The target is an archaeal MazF family transcriptional regulator.

Target sequence: MKGKIVLIPFPFTDLKTVKKRPALVILEREHDVTVAFISSKIPDHLDKYTVVINKEHLEFKLTGLKVDSTIYLDKLSTVKKDLISGEIGEIGSLLRMQINERLKKIFLL

Starting nanobody sequence: QVQLVETGGGLVQPGGSLKLSCAASGSISRVLLVGWYRQAPGKQRELVATMDYEDITFSEDSVKGRFTISRDNAKNTVYLQMNSLKPEDTAVYYCNANVWIRRSASYWGQGTQVTVSS

All structures and binding effects described here are computed predictions, and experiments might show something different.

Q: The binder's Asp52, in CDR2, hydrogen-bonds to target Gln98 and forms a salt bridge with Arg102, while its Glu54 touches target Asp47, Lys48 and Arg102. What do D52W and E54D do together?

A: They cause a large predicted loss, so the starting design stays as the parent sequence. The candidate cannot be placed reliably on the target. Trading a salt-bridging carboxylate for a bulky ring is a plausible cause, but the shorter acid at position 54 may contribute.

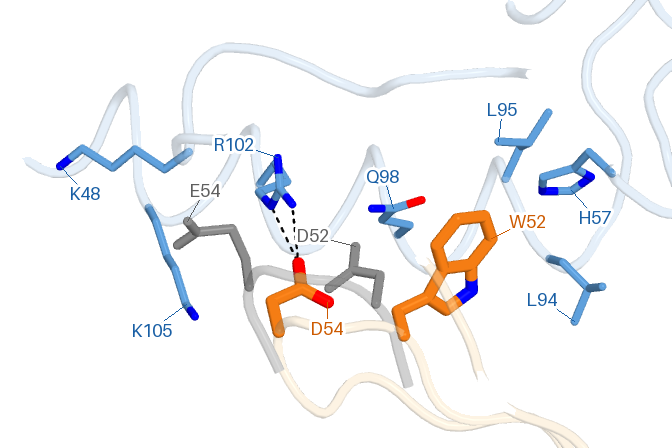
D52W and E54D near target Lys48, Gln98 and Arg102, with old side chains gray, new ones orange and target residues blue. Dashes in these pictures mark polar contacts in a single prediction; the text counts only contacts that most of the models share.

Q: The binder's Tyr53, also in CDR2, lies against target Leu46, Asp47 and Val52 and hydrogen-bonds to Thr50 and the Val52 backbone. How does Y53F fare?

A: Predicted binding is weaker, and the substitution is dropped. Phe53 still meets target Leu46 and Asp47, but the hydrogen bonds and the Val52 contact disappear. The hydroxyl probably helps anchor a ring of this size.

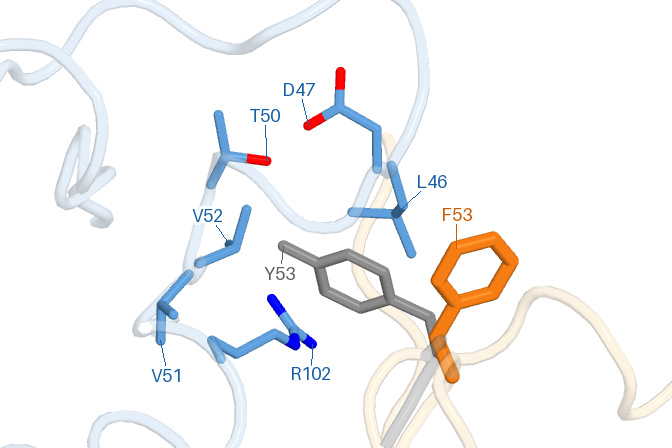
Y53F beside target Leu46, Asp47, Thr50 and Val52.

Q: In CDR1, the binder's Leu32 rests against target Leu46, Val52 and Asn54. What follows from L32Q?

A: A large predicted loss follows, leaving the parent sequence unchanged. Gln32 hydrogen-bonds to the backbone of target Val52, while binder Tyr53 loses its own bond to that backbone. In this setting, the amide may compete with the tyrosine as well as giving up nonpolar contact with target Leu46.

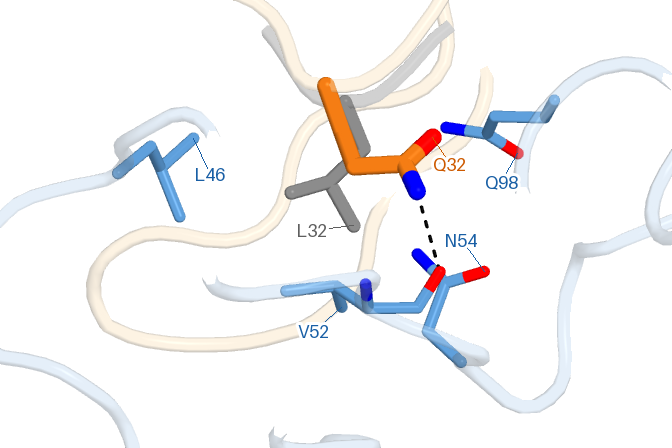
L32Q with target Leu46, Val52 and Asn54.

Q: What if Y53W replaces the binder tyrosine that touches target Leu46, Asp47, Thr50 and Val52?

A: Predicted binding is stronger, and this candidate becomes the parent sequence. Trp53 keeps contact with target Leu46, Asp47 and Val52, reaches Val51 and Arg102, and hydrogen-bonds to the Asp47 backbone. The indole likely makes up for the lost hydroxyl by covering more surface while still offering a hydrogen-bond donor, which phenylalanine lacks.

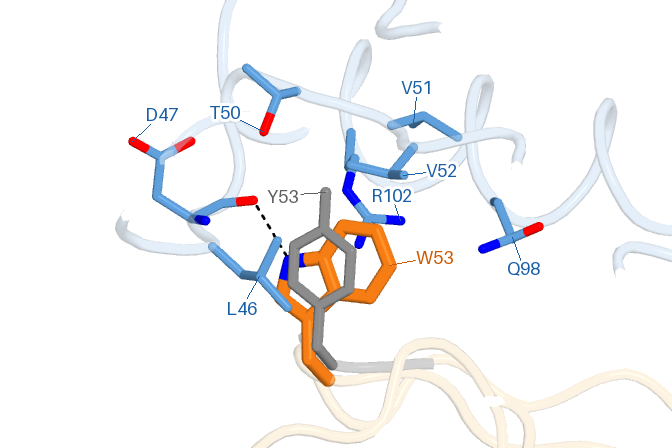
Y53W among target Leu46, Asp47, Val51, Val52 and Arg102.

Q: In CDR3, the binder's Trp100 now lies against target Ile42, Pro43 and Asp44, and its Ala105 just grazes target Glu56. What comes of W100L with A105K?

A: Predicted binding is about the same, and neither substitution is kept. Leu100 retains only target Ile42, while Lys105 brushes target Asn54 and Glu56 without forming a salt bridge. The tryptophan's extra reach seems to add little, unless the two substitutions offset each other.

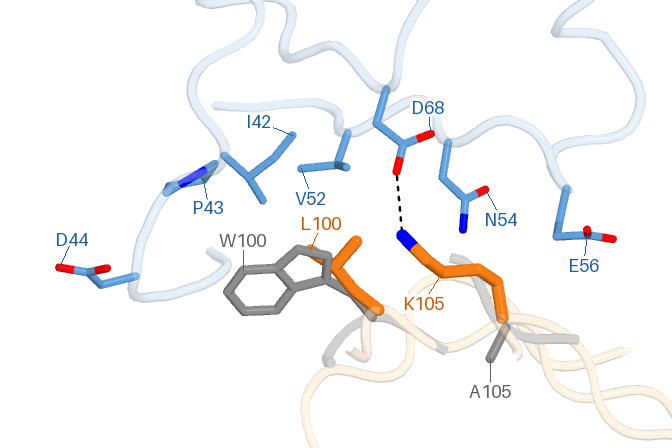
W100L and A105K near target Ile42, Pro43, Asp44 and Glu56.

Q: L32Q changes the binder leucine next to target Leu46, Val52 and Asn54, and W100F changes the ring next to target Ile42, Pro43 and Asp44. How does the pair do?

A: It brings a large predicted loss and is discarded. No dependable binding arrangement emerges to explain why. Gln32 is the likelier cause, given its earlier effect alone, though Phe100 is not tested separately.

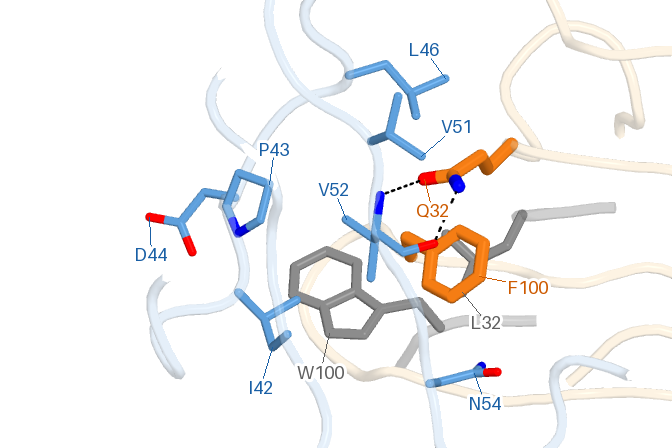
L32Q and W100F with target Ile42, Pro43, Leu46 and Val52.

Q: The binder's Thr50 and Thr57, in CDR2, make only glancing contact with target Leu94 and Met97, respectively. What is the effect of T50Y plus T57I?

A: Predicted binding is much weaker, so both threonines stay. Tyr50 settles against target Leu94, and Ile57 hardly reaches target Glu101. Meanwhile, binder Leu32 loses target Leu46, and binder Leu47 moves from target Leu58 to Leu94. The added bulk may displace existing contacts, although neither substitution can be singled out.

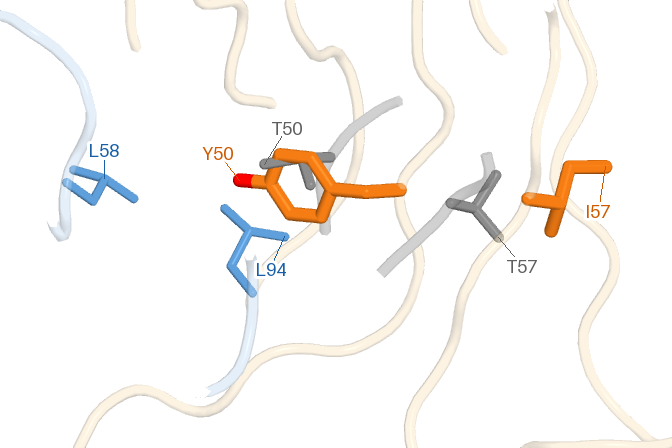
T50Y and T57I with target Leu58 and Leu94.

Q: The binder's Glu54 sits against target Asp47, Lys48 and Arg102. What does E54V do?

A: The result is a large predicted loss, and the glutamate is retained. The modelled complex is too uncertain to show new contacts. A long, negatively charged side chain probably suits the nearby lysine and arginine better than a short, nonpolar one, which would also fit the loss in the candidate carrying the shorter Asp54.

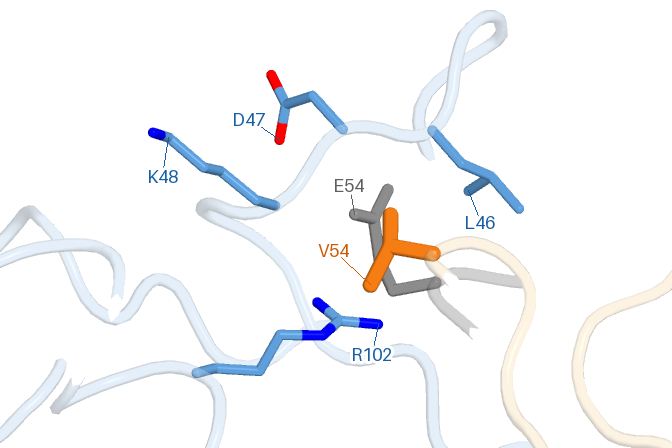
E54V beside target Asp47, Lys48 and Arg102.

Q: How does W100Y alone affect the binder, whose Trp100 covers target Ile42, Pro43 and Asp44?

A: It leaves predicted binding essentially unchanged, and the parent sequence keeps tryptophan. Like leucine before it, Tyr100 contacts only target Ile42. This suggests that several side chains with a sizeable nonpolar surface can serve here.

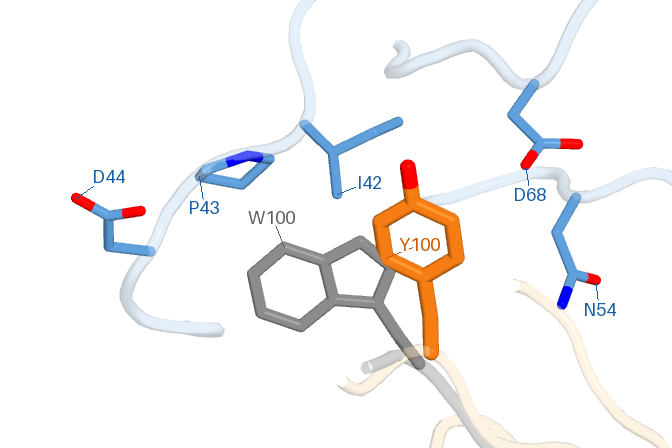
W100Y near target Ile42, Pro43 and Asp44.

Q: The binder's Val31, in CDR1, skims target Leu46, while its Trp53 spans target Leu46, Asp47, Val51, Val52 and Arg102. What happens with V31F and W53N?

A: The candidate shows a predicted loss and is set aside. Phe31 remains marginal to the interface. Asn53 touches target Leu46 and hydrogen-bonds to Arg102 but gives up the indole's other contacts. That lost coverage is the likely cost, though the two substitutions are not separated.

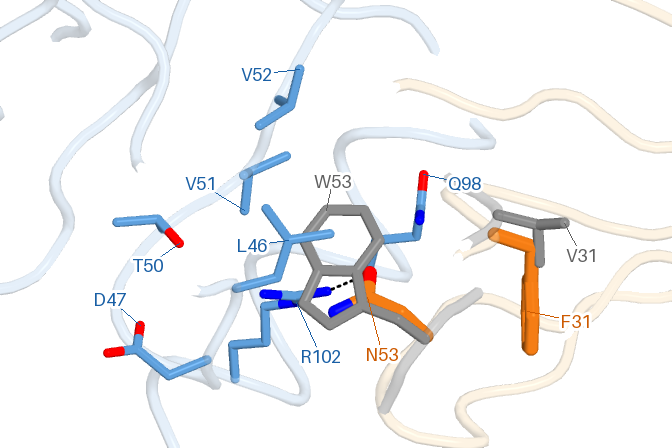
V31F and W53N with target Leu46, Asp47, Val52 and Arg102.

Q: In CDR2, the binder's Ile56 leans on Met97, Glu101 and Arg102 of a target helix. What does I56L change?

A: Predicted binding becomes much weaker, and isoleucine stays. Leu56 keeps target Met97 and Glu101 but trades Arg102 for Gln98, and binder Trp53 no longer rests against target Asp47. Isoleucine's branching may fit the helix better, but these modest shifts do not explain the size of the loss.

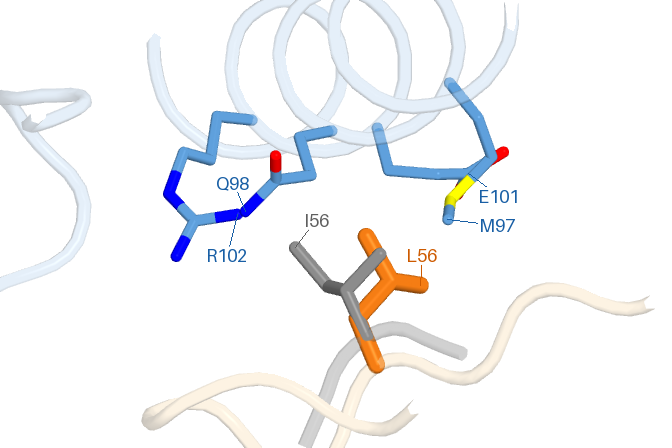
I56L against target Met97, Gln98, Glu101 and Arg102.

Q: The binder's Ser104, in CDR3, hydrogen-bonds to target Asn54 and Asp68. How does S104N compare?

A: It gives a large predicted loss and is not carried forward. Asn104 still bonds to target Asp68 but only touches Asn54, and binder Trp53 loses contact with target Val52. A small hydroxyl may bridge these polar partners in a way that a longer amide cannot.

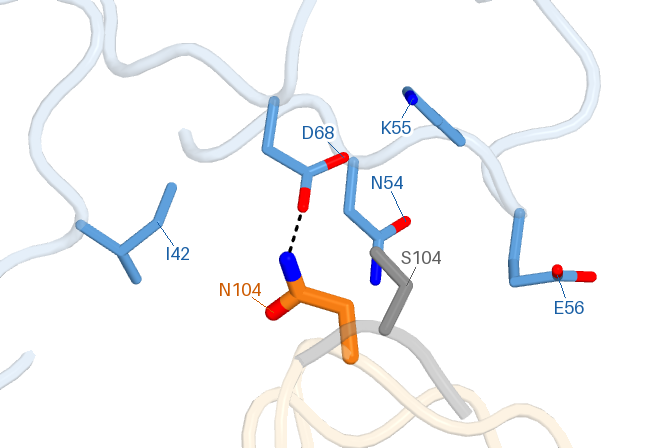
S104N near target Asn54, Glu56 and Asp68.

Q: The binder's Arg30, in CDR1, now scarcely reaches target Asp44, while its Asp52 engages target Gln98 and Arg102. What do R30T and D52Y produce?

A: Predicted binding is far weaker, so the parent sequence stands. The candidate finds no trustworthy position on the target. An aromatic ring has again replaced the aspartate, making the loss of its polar interactions a reasonable explanation, although R30T may play a part.

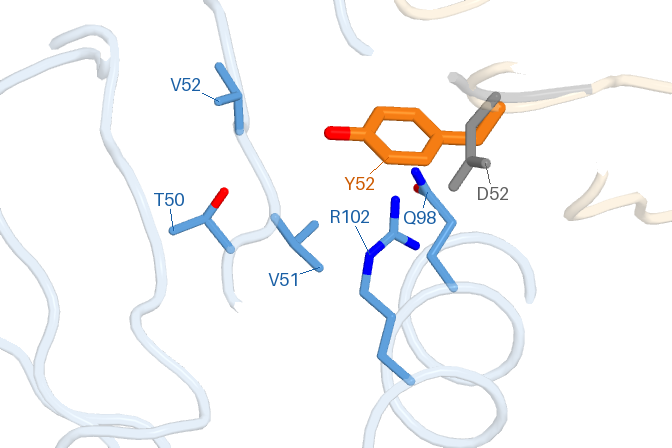
D52Y laid onto the parent's pose, near target Val52, Gln98 and Arg102.

Q: The binder's Phe58, in CDR2, lies over target Ser93, Leu94 and Met97, and its Trp100 over target Ile42, Pro43 and Asp44. What results from F58Y with W100Y?

A: There is a predicted gain, and both substitutions join Trp53 in the parent sequence. Tyr58 keeps the same helix partners, while Tyr100 meets target Ile42 and Asp68. Because W100Y alone makes little difference, the gain probably comes from F58Y or from the combination. The contacts do not reveal why, as the new hydroxyl at position 58 shows no hydrogen bond to the target.

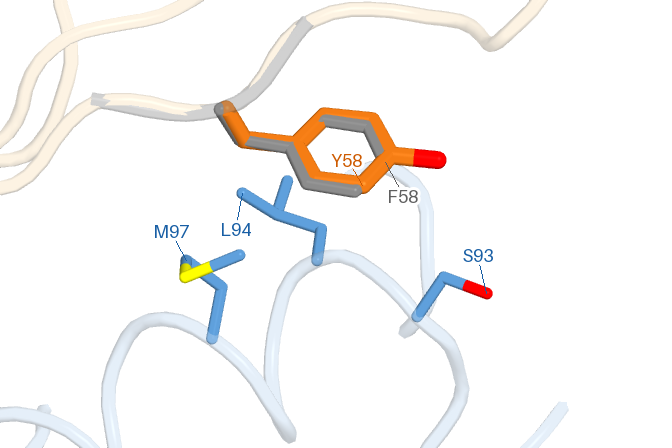
F58Y over target Ser93, Leu94 and Met97.

Q: The binder's Arg30 now grazes target Leu46, and its Leu32 still sits against target Leu46, Val52 and Asn54. How do R30W and L32Q fare together?

A: Predicted binding is stronger, and both enter the parent sequence. Trp30 and Gln32 make only faint contact with those same partners. Elsewhere, binder Glu54 gains a salt bridge with target Arg102, and binder Thr50 closes on target Leu94. Binder Trp53 picks up target Lys48 while losing Val51, Val52 and its bond to the Asp47 backbone.

The benefit may therefore come from a resettling of the interface. L32Q accompanies large predicted losses in earlier candidates, so its effect appears to depend on Trp30, the two new tyrosines, or both.

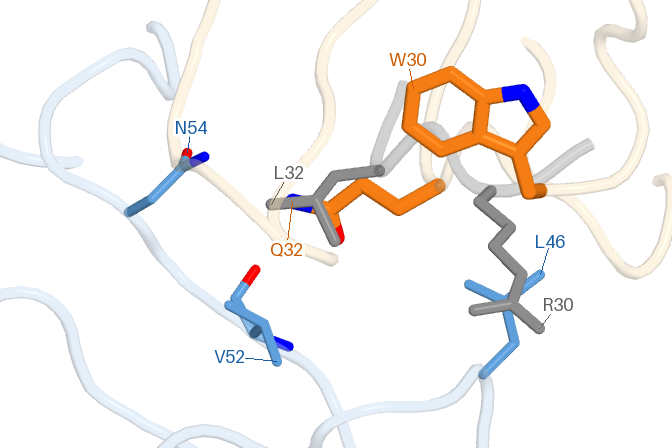
R30W and L32Q near target Leu46, Val52 and Asn54.

Q: The binder's Asp52 still pairs with target Gln98 and Arg102, and its Ala105 lies at the fringe of target Asn54 and Glu56. What about D52Y with A105K?

A: The predicted loss is large, and neither is adopted. The binding geometry is too uncertain to interpret. Since A105K appears earlier in a candidate with no clear change, while every candidate lacking Asp52 does poorly, D52Y is the more likely cause.

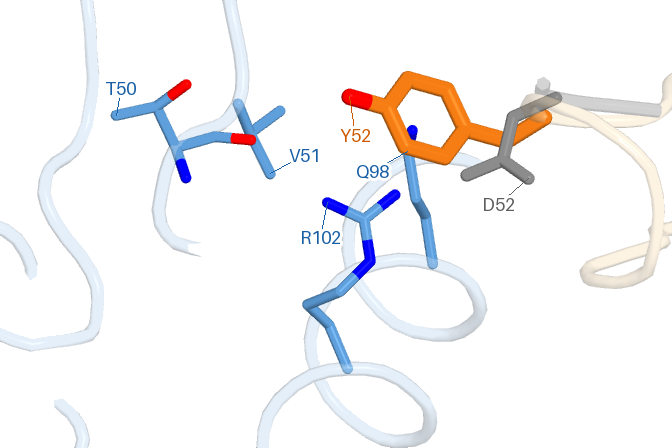
D52Y laid onto the parent's pose, beside target Thr50, Val51, Gln98 and Arg102.

Q: The binder's Trp53 now contacts target Leu46, Asp47 and Lys48, and its Ile101, in CDR3, runs along target Asp44, His45 and Leu46. What do W53Y and I101G do?

A: They weaken predicted binding, and the parent sequence is kept. Tyr53 touches target Leu46 and Asp47 and hydrogen-bonds to Arg102 and the Asp47 and Thr50 backbones. Gly101 only brushes target Ile42, and binder Glu54 loses its salt bridge. The new hydrogen bonds apparently do not make up for the lost contacts, and glycine may also loosen the loop, but each substitution's share is unknown.

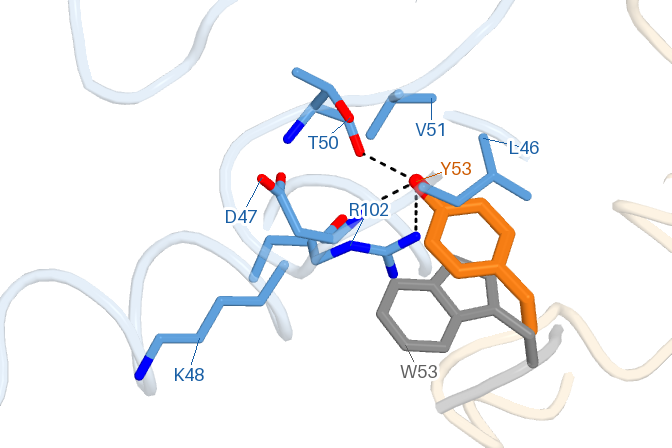
W53Y among target Leu46, Asp47, Lys48, Thr50 and Arg102.

The best design overall carries R30W, L32Q, Y53W, F58Y and W100Y. Its interface is modelled with confidence, and its predicted binding is much stronger than that of the starting nanobody.

Final sequence: QVQLVETGGGLVQPGGSLKLSCAASGSISWVQLVGWYRQAPGKQRELVATMDWEDITYSEDSVKGRFTISRDNAKNTVYLQMNSLKPEDTAVYYCNANVYIRRSASYWGQGTQVTVSS

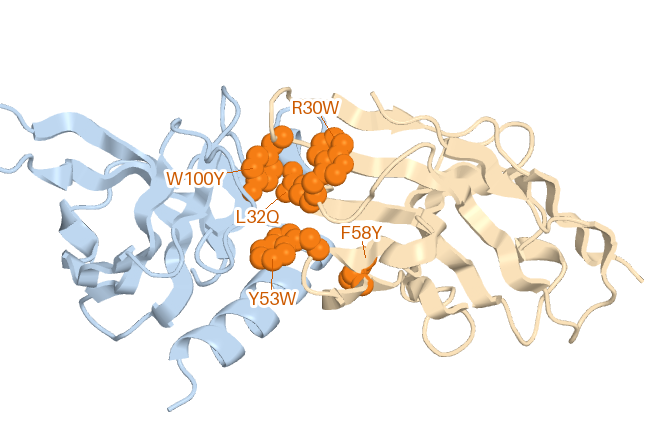
The whole final complex, with the target pale blue, the binder pale orange and the side chains that differ from the start as orange spheres.

Q: What does this target want from a binder?

A: The predictions favor a CDR2 that combines acids with broad rings. Binder Asp52 engages target Gln98 and Arg102, and binder Glu54 pairs with the same arginine. Between them, a tryptophan at position 53 covers the target loop from Leu46 to Lys48. Along the target helix from Ser93 to Arg102, the favored binder residues are a compact Thr50, a branched Ile56 and an aromatic Tyr58, while framework Tyr37 and Leu47 meet target Leu58.

In CDR3, the predictions favor nonpolar bulk at positions 100 and 101 against the target loop from Ile42 to Leu46, with some freedom of choice at 100. A small hydroxyl at binder position 104 suits target Asn54, Glu56 and Asp68.

The predictions argue against aromatic rings at binder position 52, shorter side chains at 54 and less surface at 53. Even conservative-looking substitutions such as I56L and S104N carry large predicted costs. Binder Gln32 is favored only in the design that also has Trp30, Tyr58 and Tyr100, so it should not be expected to help on its own.